Fitting an antibody to a charged helix and strand of acetolactate synthase

A surface rich in charges and exposed backbone is already well served by water, so a binder must replace the hydrogen bonds it displaces. This site on acetolactate synthase posed that problem across a helix, a loop and neighbouring strands, with little nonpolar surface among them. Because the structures were modelled and nothing was measured, every binding effect described here is a prediction.

The target sequence was MTRNTPSLEHIRIEFACEEGALRRTLGVIEARGFSVRSMQMGSDGDRAVMTLALAPMDPSRRIDTLLRQLDRVYAVENAIHLSNDTRVAEVVHVANG

The starting antibody Fv was VH: EVKLVESEGGLVQPGSSMKFSCTASGFTFSTQDMAWVRQVPGKGLEWVANISDDGSKTDYLDSLKSRFIISRDNAKNILYLQMSSLKSEDTATYYCARIKGGTKKLYWGQGTTLTVSS VL: DIVMTQSQKFMSTSVGDRVSVTCKASQNIGDKLAWYQQKPGQSPKALIYSAGRRASGVPDRFTGSGSGTDFTLTINNVQSEDLAYFCQQDYNSRFTFGGGTKLEIK

Here is the predicted structure of the unmutated complex.
Amino acid sequence: MTRNTPSLEHIRIEFACEEGALRRTLGVIEARGFSVRSMQMGSDGDRAVMTLALAPMDPSRRIDTLLRQLDRVYAVENAIHLSNDTRVAEVVHVANG
Amino acid sequence: EVKLVESEGGLVQPGSSMKFSCTASGFTFSTQDMAWVRQVPGKGLEWVANISDDGSKTDYLDSLKSRFIISRDNAKNILYLQMSSLKSEDTATYYCARIKGGTKKLYWGQGTTLTVSS
Amino acid sequence: DIVMTQSQKFMSTSVGDRVSVTCKASQNIGDKLAWYQQKPGQSPKALIYSAGRRASGVPDRFTGSGSGTDFTLTINNVQSEDLAYFCQQDYNSRFTFGGGTKLEIK
Repeated sequence: MTRNTPSLEHIRIEFACEEGALRRTLGVIEARGFSVRSMQMGSDGDRAVMTLALAPMDPSRRIDTLLRQLDRVYAVENAIHLSNDTRVAEVVHVANG
Repeated sequence: EVKLVESEGGLVQPGSSMKFSCTASGFTFSTQDMAWVRQVPGKGLEWVANISDDGSKTDYLDSLKSRFIISRDNAKNILYLQMSSLKSEDTATYYCARIKGGTKKLYWGQGTTLTVSS
Repeated sequence: DIVMTQSQKFMSTSVGDRVSVTCKASQNIGDKLAWYQQKPGQSPKALIYSAGRRASGVPDRFTGSGSGTDFTLTINNVQSEDLAYFCQQDYNSRFTFGGGTKLEIK
């Protein structure tokens, strides 16, 4: 009975609120072999910000490859790998903004 | 917010060298292709160079490739343009630009002005 | 290199008018065409990408159309801040730009 607490990768995605944008964005994350462990999204006008905690499904999955693929989604304006300090600030910013 | 800030421009004499830097924030710099574009007074916008996200691939406007070098420091989030043997026709506002994947939409910096004059 | 031509350098217009800015590519570029607006003293800002898709936050008075070699930016309800417009091909990584069209508001 081994409890595993893997180190999670935190990302922030800014995207335009167009038809299918959320579905395509989440689809890329899962297709690139990342499991969504938590997700928080807020929107402000025609834009949305989503912060996710991700676990790679195997050790070969690279966060920078995911970020490049997210950048190719037309509605995605920005995808950022967060540090611990940046992660805290980004969550507060979304809530206040 | 994507932010690109070019270093201070200046007035230099023909034949001089100069290096611009561009400090990037608000996006993951190391995963993005980057470019320099200049705006020549009276002639409009002109692509100068681009560089791949890891710096391994570069391309230049043919007339500039012998004198201009694009480079990047992904640890510091800085894009560079080294310019040598400057000519009066290099007088322009130089823009650092992020190239969005997929759409190839450009996110432009604030711009910095180089004047090459005797 | 792909030459982008905006045949009209200046266009006279009035606030509230409808204006069409044209751009011609020297070869078929499909829908790989962007439109930028530039106000005096500012960097260019994207209006349209992929020939007809408005960038986020761009008012619907801006409409892009065309494909292949001939492209049009239509501006409805021209305002005093609508000054200069550039097209850009992104068919390949060696971007080229149109020479620009400046609106002269009378």

Numbering is sequential along each chain. Antibody residues are marked VH or VL, and unmarked residues belong to the target.

Step 1 made VH G101L and G102T in CDR-H3. The first glycine hydrogen bonded through its backbone to D71, while the second grazed D71, R72 and Y74. The pair likely disfavored complex formation. Both new side chains packed against R72, and the threonine also against Y74, but the backbone bond vanished, as did the VH R98 salt bridge to D71 and the VH K100 bond to V73. Added packing apparently could not repay those losses.

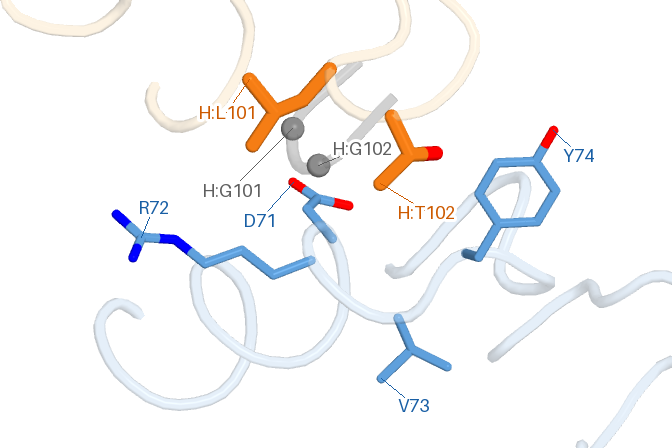
VH G101L and G102T beside D71, R72 and Y74, with old side chains gray, new ones orange and target residues blue. Each close-up shows one of several predicted models, with close polar atoms joined by dashes; the text counts only contacts that most of the models share.

Step 2 tried VH G101N with Y107N, replacing the same D71-bonded glycine and a tyrosine that brushed E77. Relative to the working design, this was likely detrimental to binding. VH N101 bonded to D71 and VH N107 had no stable partner. Despite new bonds elsewhere, VH R98 again lost its salt bridge, a possible cause.

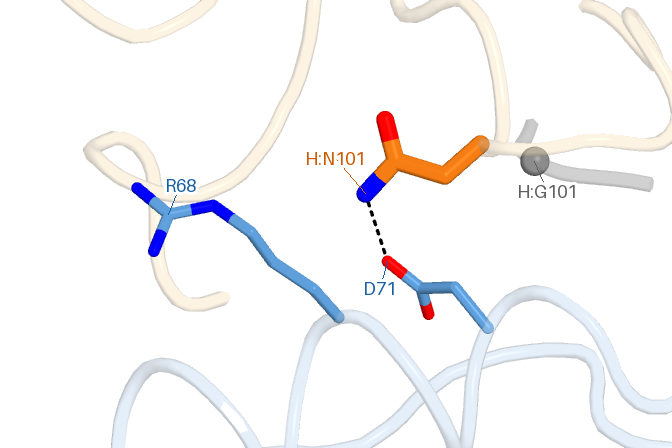
VH G101N near R68 and D71.

Step 3 combined VH Y107N with T28I. The CDR-H1 threonine lay against L67 and hydrogen bonded to the A79 backbone. The predicted verdict was strongly unfavorable, and no reliable bound arrangement emerged. Isoleucine lacks the hydroxyl that probably made that bond, although its effect was not isolated.

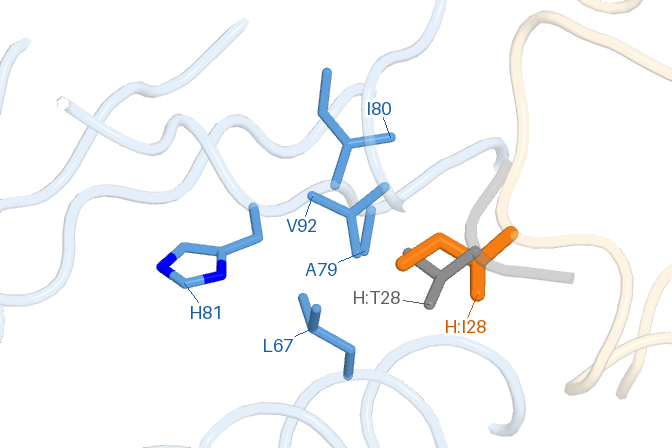
VH T28I near L67, A79 and H81.

Step 4 introduced VH R98H and I99L. The arginine paired with D71 and bonded to the E77 backbone, whereas the isoleucine only skimmed D71. The variant was predicted to be a much looser binder and could not be placed with confidence. Histidine, shorter and mostly uncharged, would probably struggle to span both partners.

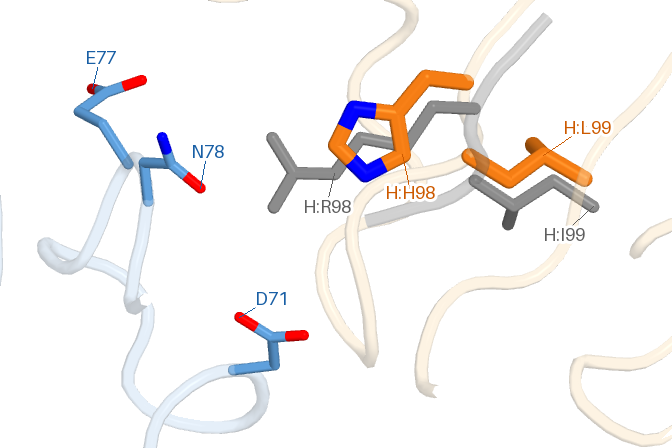
VH R98H and I99L near D71, E77 and N78.

Step 5 made VH G26S and K100R. The glycine's backbone bonded to N78. The lysine bonded to the backbones of D71, V73 and V76, formed a salt bridge with D71 and rested on E77. These substitutions were expected to loosen binding, and the pose became uncertain. A flat guanidinium may fit poorly where carbonyls surround a compact ammonium group, though the serine could also have contributed.

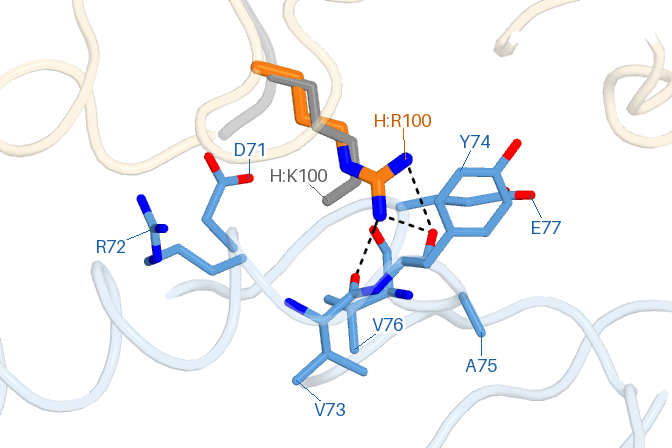
VH K100R beside the target segment from D71 to E77.

Step 6 paired VH T31Y, where threonine packed against D64 and R68, with VH Y107H at the edge of E77. Predicted affinity moved downward. The tyrosine additionally reached L67, the histidine made no lasting contact, and new bonds formed to Y74. However, VH T28 left L67, and VH R98 and G101 lost their links to D71, suggesting that the larger ring displaced its neighbours.

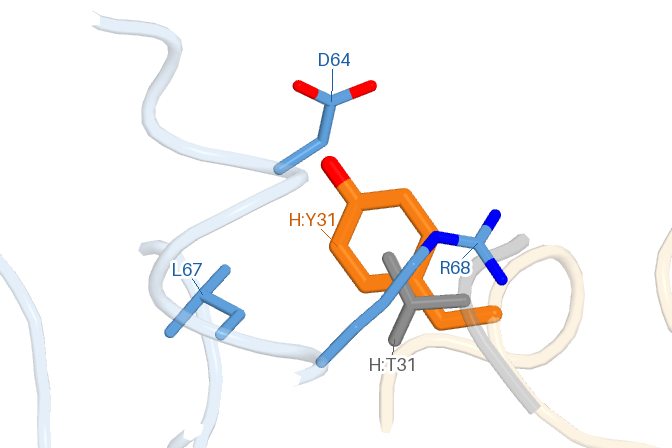
VH T31Y beside D64, L67 and R68.

Step 7 tested VH D53Y and G102V. The CDR-H2 aspartate formed a salt bridge with R68, and the glycine lay loosely by D71, R72 and Y74. The pair likely left complex formation about unchanged. Tyrosine packed against R68 and valine against R72 and Y74, perhaps offsetting the lost charge pair. The starting sequence remained the working design.

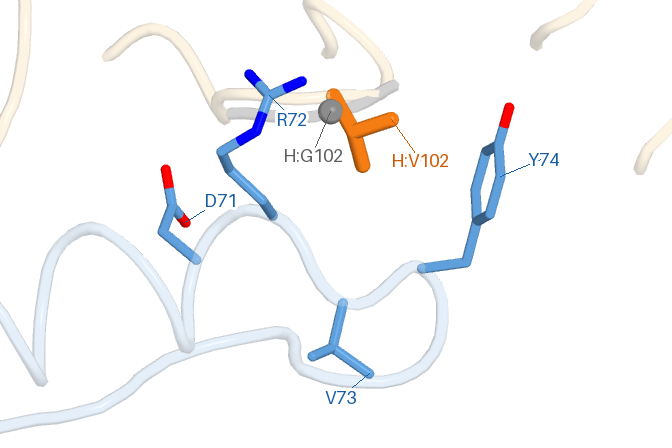
VH G102V beside D71, R72 and Y74.

Step 8 brought VH Q32I and VL K32S, whose original residues only grazed D71 and Y74, respectively. The change was likely beneficial for binding, and both were carried forward. The isoleucine still only grazed D71, the serine had no steady partner, and VH K100 gained packing against Y74. These small differences did not clearly explain the gain.

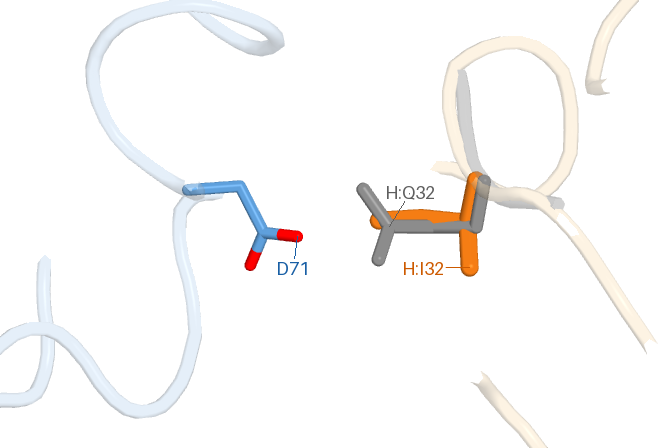
VH Q32I near D71.

Step 9 made VH S30R and K105Y. The serine scarcely reached R68, while the lysine formed a salt bridge with E77. The predicted verdict was favorable, and both joined the working design. The arginine packed and paired with D64 and hydrogen bonded to H81, plausibly helped by its length and charge. The tyrosine made no steady contact and VH Y107 lost a bond to E77, but VL S56 now engaged E77 and VL Y49 met Y74. Either substitution may have supplied the benefit.

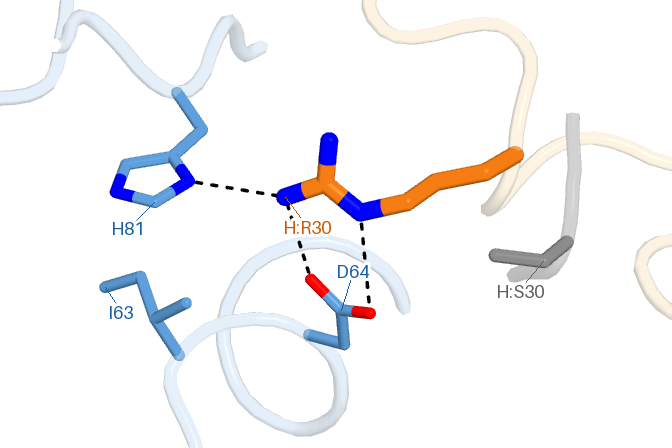
VH S30R near I63, D64 and H81.

Step 10 introduced VL A55L and D90T, at positions with no stable target contact. The result was a predicted tighter binder, and both were kept. The leucine only brushed D46 and E77, and the threonine stayed out of contact. Elsewhere, VH I32 and K100 packed against D71, and VL S56 shifted its packing from E77 to A16. The effect was probably indirect, through the seating of the loops.

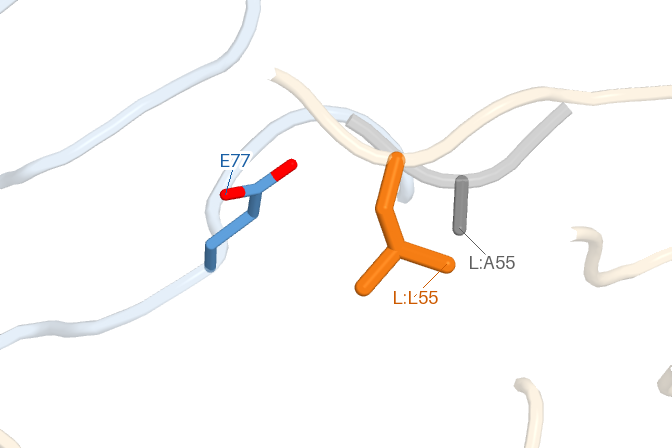
VL A55L near E77.

Step 11 tried VH K100F and G101K. The lysine packed against D71 and bonded to the backbones of D71, V73 and V76, and the glycine's backbone also held D71. The substitutions were predicted to loosen binding greatly, leaving no trustworthy pose. Phenylalanine cannot donate side-chain hydrogen bonds, and a lysine moved one place along presumably could not stand in.

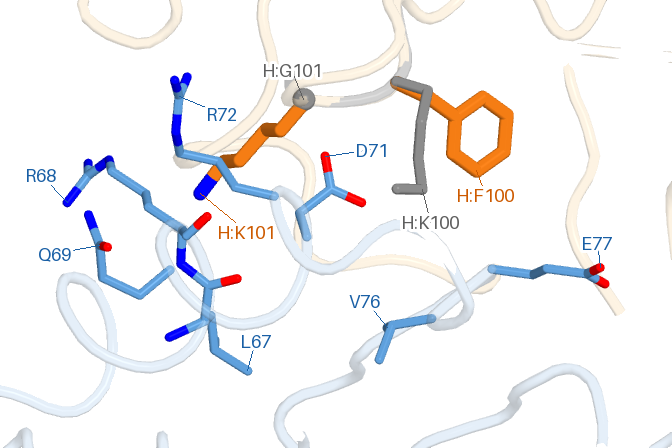
VH K100F and G101K, laid onto the earlier design's pose, near R68, D71, R72 and V76.

Step 12 combined VH G101K, again at the D71-bonded glycine, with VL S56Y. The serine lay against A16, D46 and R47 and bonded to E77 through both backbone and side chain. Computed affinity fell. The lysine kept the backbone bond and packed along R68, D71 and R72. The tyrosine retained only D46 and R47, while VL Y49 and G57 lost bonds to Y74 and D46. The ring was probably too bulky for the serine's niche.

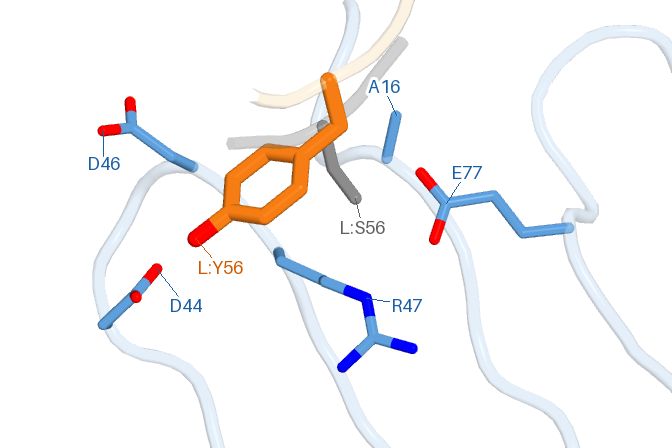
VL S56Y near A16, D46, R47 and E77.

Step 13 repeated VL S56Y alongside VH R30L, replacing the serine bonded to E77 and the arginine that linked D64 and H81. The pair likely disfavored complex formation strongly. The tyrosine behaved as before, and the leucine merely packed against D64. The steeper fall than in step 12 suggested that the arginine's polar bonds mattered.

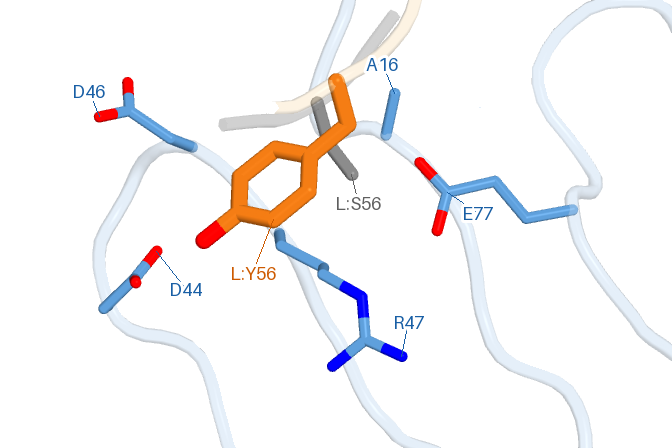
VL S56Y with A16, D44, D46, R47 and E77.

Step 14 made VH T28L and R30F. The threonine touched L67 and by now bonded to the H81 backbone, while the arginine held D64 and H81. This was likely very detrimental to binding. Leucine packed against D64 and L67, and phenylalanine touched D64 and made a backbone bond to R68. The salt bridge and the bonds to H81 were gone, and nonpolar contact seemed a poor replacement.

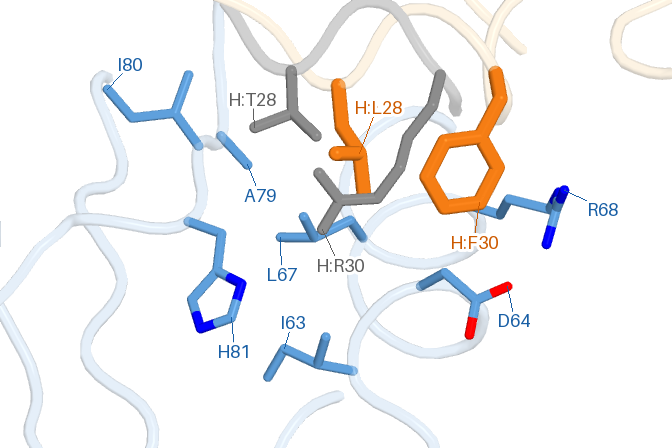
VH T28L and R30F near D64, L67, R68 and H81.

Step 15 tested VH G26L and G101F, at glycines whose backbones bonded to N78 and D71, respectively. The predicted verdict was unfavorable. Leucine preserved the N78 bond, but phenylalanine hardly reached D71. VH K100 regained a salt bridge to D71 yet lost its V73 bond, and VH I32 slipped off D71, consistent with a bulky ring disturbing CDR-H3.

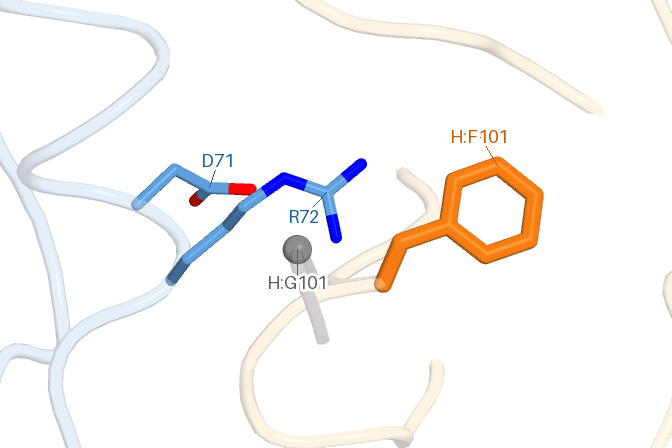
VH G101F near D71 and R72.

Step 16 paired VH D53N with Y107H. The aspartate formed the R68 salt bridge, and the tyrosine now bonded to the E77 backbone. The variant was predicted to bind far more loosely and had no dependable pose. Asparagine lacks both the charge and the broad face that tyrosine offered R68 in step 7, and histidine may have fallen short of E77. Their contributions could not be separated.

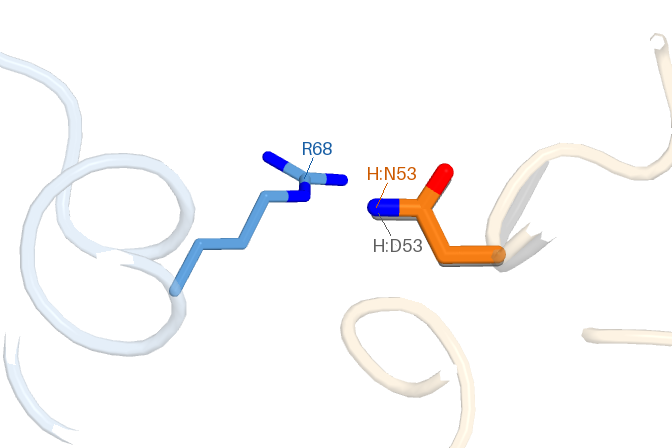
VH D53N, laid onto the earlier design's pose, near R68.

Step 17 introduced VH R30V and G101R, replacing the partner of D64 and H81 and the glycine bonded to D71. The substitutions were expected to loosen binding sharply, and no convincing pose was found. Valine could not reproduce the arginine's bonds, and the new arginine may have been repelled by R68 and R72.

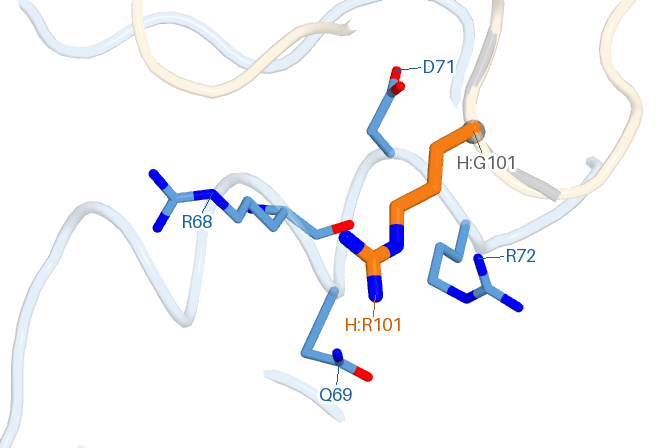
VH G101R, laid onto the earlier design's pose, near R68, D71 and R72.

The best design was therefore that of step 10, carrying VH S30R, Q32I and K105Y with VL K32S, A55L and D90T. It was predicted to bind far better than the start, through a confidently modelled interface.

Its sequence was VH: EVKLVESEGGLVQPGSSMKFSCTASGFTFRTIDMAWVRQVPGKGLEWVANISDDGSKTDYLDSLKSRFIISRDNAKNILYLQMSSLKSEDTATYYCARIKGGTKYLYWGQGTTLTVSS VL: DIVMTQSQKFMSTSVGDRVSVTCKASQNIGDSLAWYQQKPGQSPKALIYSAGRRLSGVPDRFTGSGSGTDFTLTINNVQSEDLAYFCQQTYNSRFTFGGGTKLEIK

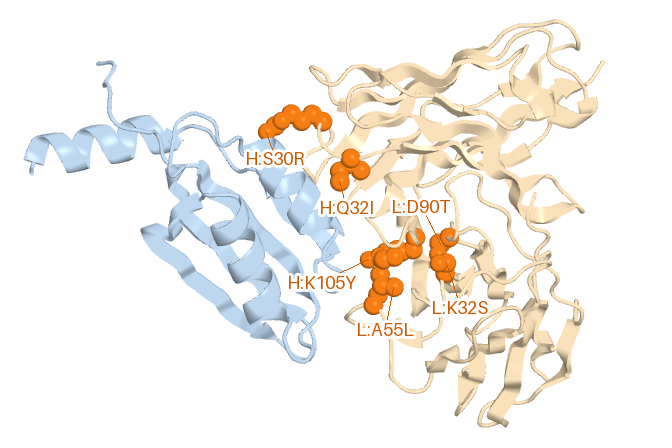
The final complex, with the target pale blue, the binder pale orange and side chains that differ from the start as orange spheres.

Although substitutions were only tested in pairs, the predictions favored well-placed polar groups. At the centre, the target suited arginine at VH 98 to pair with D71, lysine at VH 100 for the backbone of D71, V73 and V76, and glycine at VH 101. CDR-H1 did best with a hydroxyl at VH 28, arginine at VH 30 for D64 and H81, and a small residue at VH 31. R68 accepted aspartate at VH 53, or possibly aromatic packing. E77 suited a small polar residue at VL 56 and tyrosine at VH 107, while VH T103, VL Y49 and VL R53 packed against Y74, with the last also pairing with E18. The predictions argued against enlarging VH 101, placing rings at VH 31 or VL 56, and trading the bonds of VH 28, 30 or 100 for nonpolar bulk.